# Editing a minibinder against a bacterial DUF7718 protein

The target was a bacterial protein, or possibly one domain of it, containing DUF7718, a domain of unknown function. Its binding site combined a helical stretch with a neighboring strand and loops, mixing greasy and charged side chains.

Target sequence: MRKKKRKQKSRVNSDKRLTQYNLSTNNRITYVYEHLPNKNTTEIICVSLDIKIIDDWVTIIYYDSHHSGILHRHTRIAYNDDADIVDYDRVKRKGTWNKLLHWAIEDIKNNYLWYKRKFLRLNKPLLKDIEVEEY

The starting design was an 88-residue helical minibinder: SEEIEDEADDLMQELLEKFQKLIKITKGGKYAKIVKKLYKQFKKLMAKSMDIEADEDEPDADEELEKIAKKLKKILDIVKDLLKKVKQ

Predicted starting complex, target first:
């Protein structure tokens, strides 16, 4: 005869990994993901591209799945505002979270100048005379 | 094509600048809700334009960008009219 058990909350043990490095002098990638012991990536918290504007690192693109369970990309609209646009269409990919993490990292590593140039083009009036180095 | 992409980018650049001014001026006023709705429409069009521009080899890319540019022009006209109203 089965014992009736009350539902217990248990803490899932996971390890958060953070990696950050410069793609070039003024451009860097950051990624944060959850990893269970002896397991692959279980969740993508953030994979971001930051560009340096004056003395600040500004995130212009980031990928996450943390809140939705679906990998999606956020694109910053304005230099001086945290508002973004969310895009699922370019990131609807099949695979494990580890494969999706790798894909997001490679997308940024391979395409960051295109993302940066588009951002700076659209923000030219807001940036006015601020010099932003490409590399 | 590069020509229609540049047109869409120019429209988005101008709209981004004008929305920055318009949102600040209309904050807390009677136009605040309309400006918020227009900005939301602009963000959706911006996202679509950037997706199309990233894959410019798609066969319908120019036609879709032209449709987006027409919608951006309509929003720009409304934003210009609102800026005139709130500055005078």
């Amino acid at each position: 005869m089965r014992k009736k058990k009350r539902k217990q909350k248990s803490r899932v043990n996971s390890d958060k990994r953070l990696t950050q490095y410069n793609l070039s002098t003024n451009n860097r990638i950051t990624y944060v993901y959850e990893h269970l012991p002896n397991k692959n990536t279980t969740e993508i918290i953030c994979v971001s591209l930051d560009i340096k504007i004056i003395d600040d690192w500004v995130t212009i693109i980031y990928y996450d799945s943390h809140h939705s369970g679906i990998l999606h990309r956020h694109t910053r609209i304005a230099y001086n505002d945290d508002a973004d646009i969310v895009d699922y269409d370019r990131v609807k990919r099949k695979g494990t979270w580890n494969k999706l993490l790798h894909w997001a990292i490679e997308d940024i590593k391979n395409n960051y100048l295109w993302y940066k140039r588009k951002f700076l083009r659209l923000n030219k009036p807001l940036l006015k005379d601020i010099e932003v180095e490409e590399y | 094509s590069e020509e229609i992409e540049d047109e869409a980018d120019d429209l988005m650049q101008e709209l981004l600048e004008k929305f920055q001014k318009l949102i600040k001026i209309t904050k807390g006023g009677k136009y605040a809700k309309i400006v918020k709705k227009l900005y939301k429409q602009f963000k959706k069009l911006m996202a679509k334009s950037m997706d199309i521009e990233a894959d410019e080899d798609e066969p319908d890319a120019d036609e879709e960008l032209e449709k987006i540019a027409k919608k951006l022009k309509k929003i720009l006209d409304i934003v210009k009219d609102l800026l005139k109203k709130v500055k005078q």

Every structure and every effect on binding described here was computed, not measured.

## The charged rim and the helix faces

The first mutant combined D10P and E53M. Binder Asp10 and Glu53 had formed salt bridges with the target's Arg121 and Lys118, respectively. It ranked far lower than the start, with no reliable docking. Losing those charge pairs, or putting proline in a helix, could have been responsible.

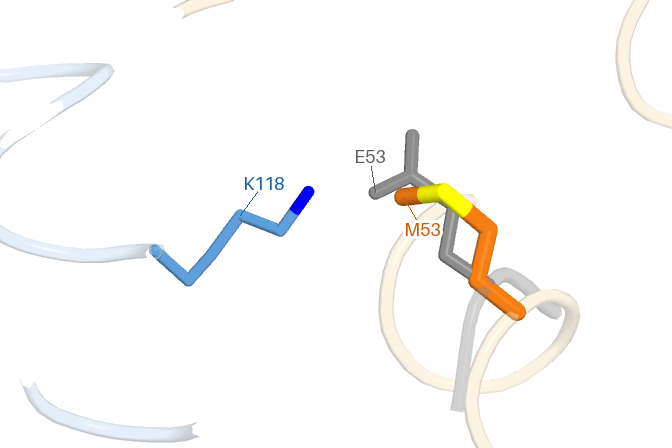
E53M near target Lys118, overlaid on the earlier pose, with the old side chain gray, the new one orange and target residues blue. These views use one predicted model apiece and draw its polar contacts as dashes; the text follows the consensus of the predictions, so the two can differ.

Next came Q13P, Q20M and D51A. On the target, Gln13 had touched Pro125 and hydrogen-bonded to Arg121's backbone, while Gln20 had met Asn80 and Leu126. Asp51 had paired with target Arg73 but sat near Asp89. This mutant ranked higher and became the current lead. Pro13 rested on target Leu122 and Pro125, Met20 on Leu126 and Ala51 on Tyr88, while binder Leu16 gained Leu122. Greasier packing and less charge repulsion may both have helped.

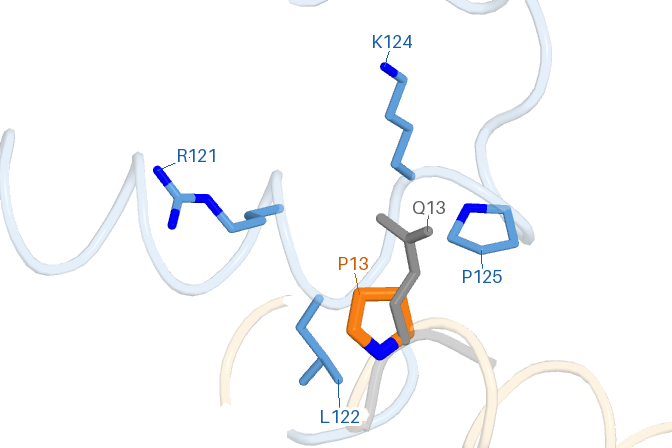
Q13P beside target Arg121, Leu122 and Pro125.

M50H and D55Q changed a methionine lying against target Trp114, Tyr115 and Lys118, and a loop aspartate with no lasting partner. The pair ranked far lower, leaving no trustworthy pose. Histidine may have been too polar for that patch, though the loop edit could also have mattered.

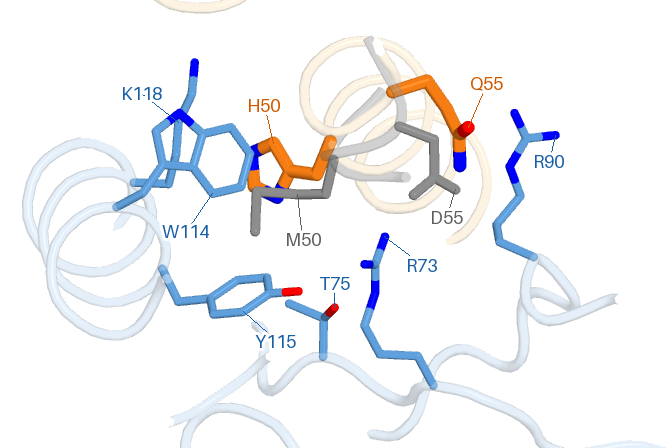
M50H and D55Q near target Trp114, Tyr115 and Lys118.

P13V and A51E replaced the proline on target Leu122 and Pro125 and the alanine on Tyr88. The ranking fell steeply. Val13 kept proline's partners, but binder Leu16 lost Leu122, and Glu51 sat near target Asp87 and Asp89, probably bringing repulsion back.

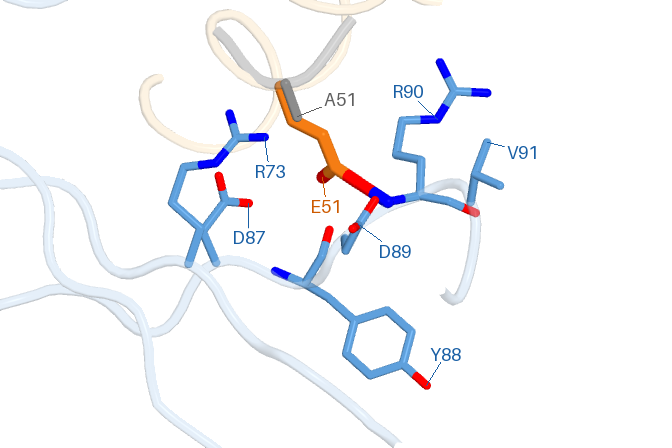
A51E among target Asp87, Tyr88, Asp89 and Arg90.

## Along the target's loops and helices

Binder Asp6 had paired with target Arg121, and Tyr39 had hydrogen-bonded to Asp84. With D6E and Y39K, the design ranked lower. Lys39 formed a salt bridge with Asp84, but Glu6 found no stable partner and binder Ala54 left Trp114, losses that perhaps outweighed the new bridge.

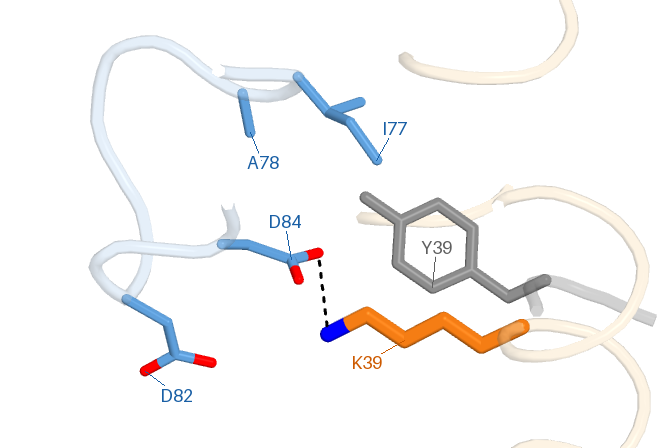
Y39K near target Ile77, Ala78 and Asp84.

L16F and D55T altered the leucine nestled among target Ile77, Ala78, Leu122 and Leu126, plus the unpartnered loop aspartate. This mutant ranked far lower and had no dependable placement. The ring may have overfilled a snug spot, although its effect was not isolated.

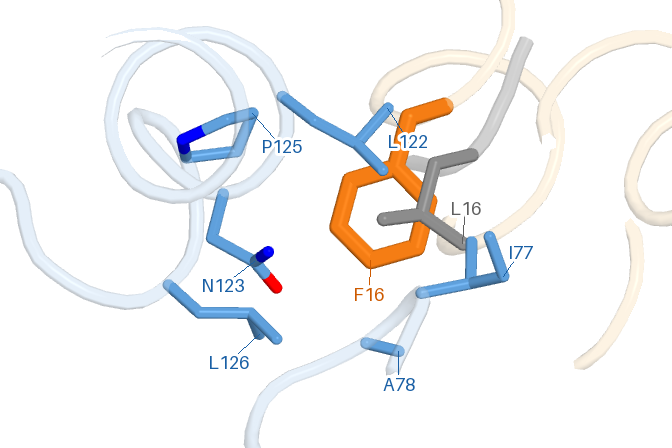
L16F amid target Ile77, Ala78, Leu122 and Leu126.

E17K and K43G followed. Glu17 had touched target Pro125, while Lys43 had lain along Ile77 and Val86 and paired with Asp84. The result ranked below the current lead. Lys17 still met Pro125, but Gly43 only grazed its neighbors. Glycine gave up the salt bridge and likely loosened the helix too.

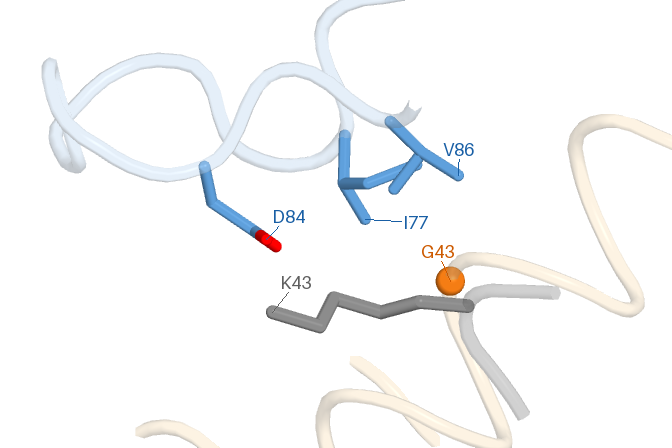
K43G beside target Ile77, Asp84 and Val86.

Another mutant carried Y39W, E53D and A54Q. Tyr39 had bonded to target Asp84, Glu53 had met Trp114 and Lys118, and Ala54 had touched Trp114. It ranked lower. Trp39 leaned on Ala78, Asp53 kept the same partners, and Gln54 added hydrogen bonds to Arg73 and Tyr115. Binder Asp6 and Asp9 lost salt bridges, however, suggesting that gains on one helix came at the other's expense.

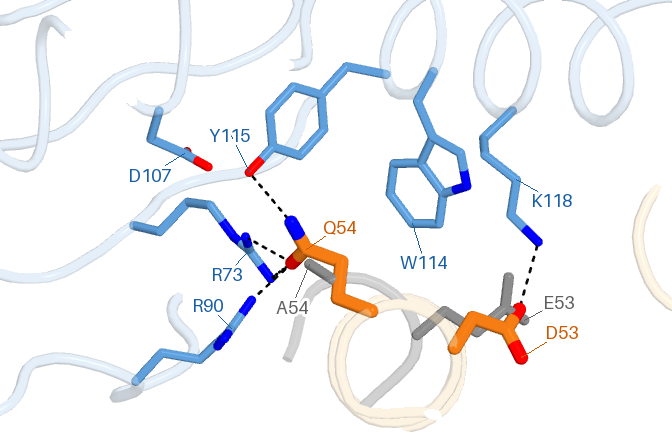
A54Q and E53D near target Arg73, Trp114, Tyr115 and Lys118.

M20I and K48W swapped the methionine on target Leu126 and a lysine without a regular contact. Together they ranked lower. Ile20 still touched Leu126 and Trp48 merely brushed Arg90, so the contacts offered no clear explanation.

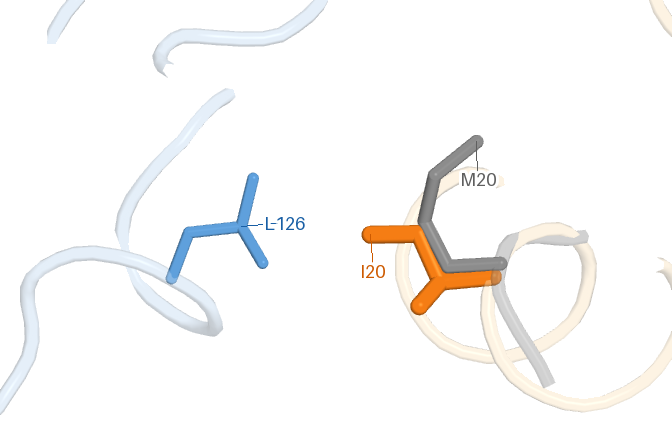
M20I beside target Leu126.

## The acidic loop

K43V, A47K and D55H changed the lysine paired with target Asp84, the alanine on Tyr88 and the loop aspartate. The mutant ranked lower. Val43 touched Asp87, and Lys47 formed salt bridges with Asp87 and Asp89, but binder Glu53 and Ala54 came off Trp114. The new charge pairs apparently did not cover the losses.

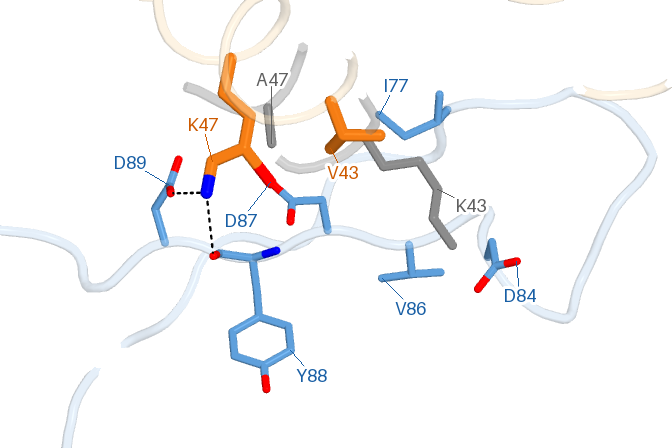
A47K and K43V near target Asp84, Asp87, Tyr88 and Asp89.

K43F and A47S revisited that lysine and alanine, alongside E58K at a glutamate paired with target Lys92. This combination ranked far lower, with no credible bound arrangement. Removing salt bridges and facing one lysine toward another were plausible causes.

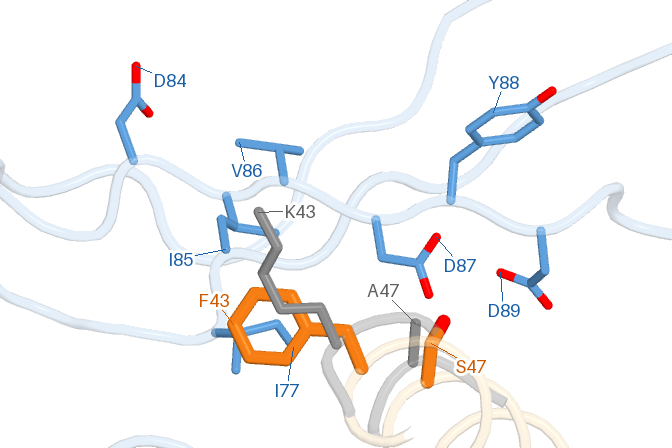
K43F and A47S near target Ile77, Asp84, Val86 and Tyr88.

## The surface around target Leu122

Binder Pro13 had rested on target Leu122 and Pro125, and Glu17 on Pro125. P13E with E17Y ranked lower. Both replacements kept those partners, but binder Leu16 lost Leu122, as it had with Val13. Proline may have helped seat that leucine.

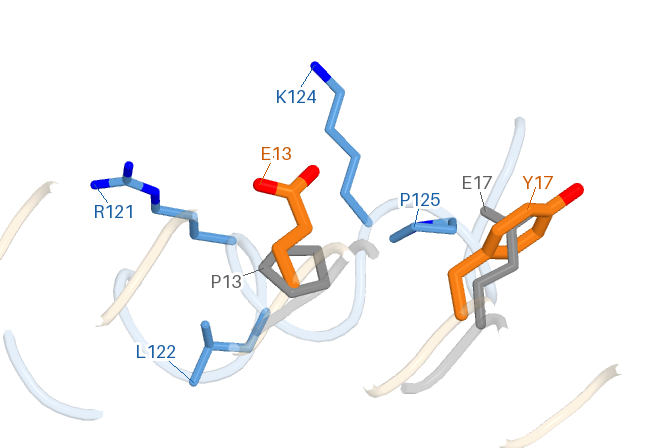
P13E and E17Y beside target Leu122 and Pro125.

Then came D9L, K21D and M50W. Asp9 had paired with target Lys118 and Arg121, Lys21 had lacked a stable partner, and Met50 had touched Trp114, Tyr115 and Lys118. The mutant ranked higher, and all three edits entered the current lead. Leu9 and Asp21 made no lasting contact, and binder Asp6 lost its salt bridge, but Trp50 spread across target Thr75, Lys118, Phe119 and Leu122. Its broad ring, spanning strand and helix, was the likeliest contributor, though it was never tested alone.

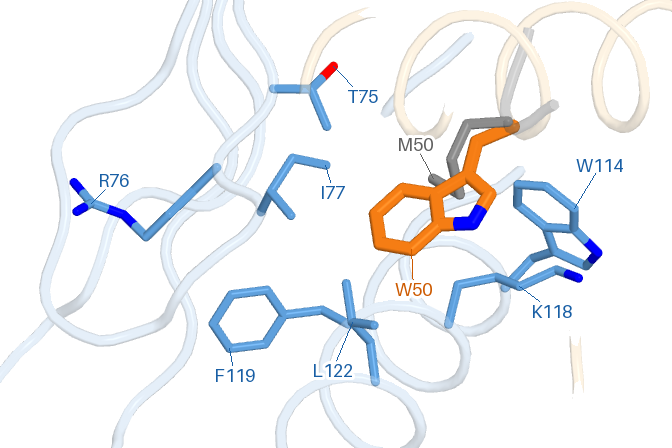
M50W among target Thr75, Lys118, Phe119 and Leu122.

M12L, P13L and F42Y replaced a methionine grazing target Leu122, the proline on Leu122 and Pro125, and a phenylalanine with no consistent contact. The design ranked much lower and could not be placed reliably. Losing proline was one suspect, altered packing within the binder another.

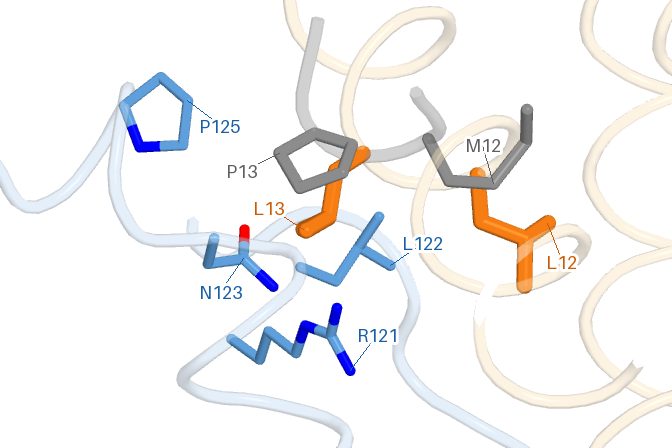
P13L and M12L near target Leu122 and Pro125, overlaid on the earlier pose.

P13M, Y39F and E53D changed that same proline, a tyrosine now just skimming target Ala78, and the glutamate on Trp114 and Lys118. This mutant also ranked far lower, without a convincing pose. Asp53 had preserved its contacts earlier, which pointed tentatively toward the proline.

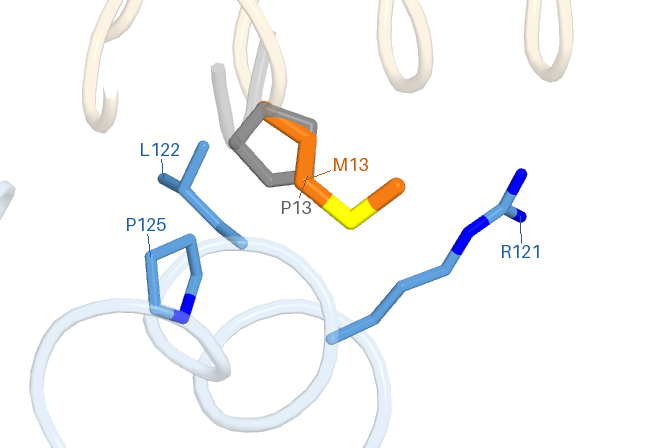
P13M beside target Arg121, Leu122 and Pro125.

## The binder's periphery

D6E and E63A involved binder residues with no stable target contact in the current lead. The mutant ranked higher, and both edits were kept. Neither new side chain gained a partner, so contacts did not explain the rise. Unlike in the earlier D6E mutant, Asp6 had no salt bridge left to lose.

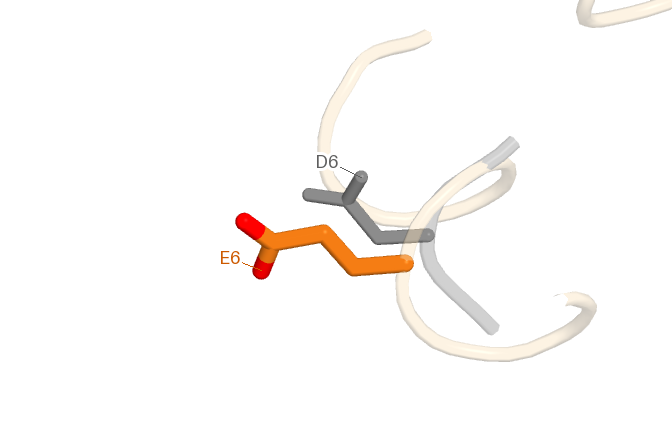
D6E, with no target residue close enough to draw.

## What the target wants

That mutant was the best overall. Carrying D6E, D9L, Q13P, Q20M, K21D, M50W, D51A and E63A, it ranked far higher than the start and had a confidently predicted interface.

Final sequence: SEEIEEEALDLMPELLEKFMDLIKITKGGKYAKIVKKLYKQFKKLMAKSWAIEADEDEPDADAELEKIAKKLKKILDIVKDLLKKVKQ

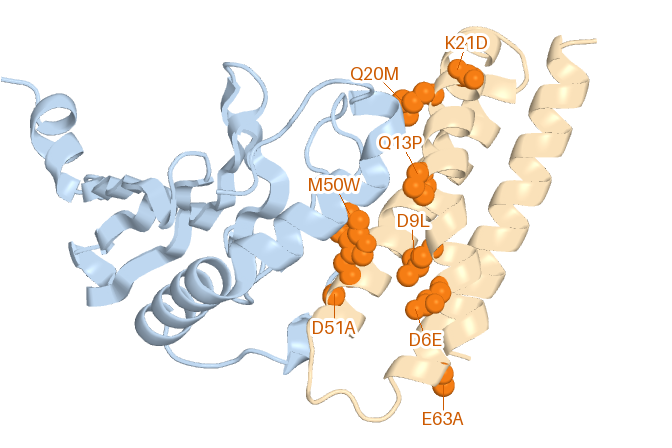
The final complex, with the target pale blue, the binder pale orange and side chains changed from the start as orange spheres.

The predictions favored a hydrophobic center. Binder Pro13, Leu16, Met20 and Met46 covered the target's Ile77, Leu122, Pro125 and Leu126, while a large aromatic at position 50 stretched from Thr75 to Trp114 and Phe119. Around it, they favored complementary charges: acids at binder positions 10 and 53 for target Arg121 and Lys118, and lysine at 43 for Asp81 and Asp84, with Tyr39 hydrogen-bonding to Asp81. Small alanines suited binder positions 47, 51 and 54.

The predictions argued against an acid at binder position 51, a phenylalanine at 16, a histidine at 50, and replacing Pro13, Lys43 or Asp55. Because every mutant combined edits, these preferences remained inferences, and extra polar contacts alone did not guarantee better predicted binding.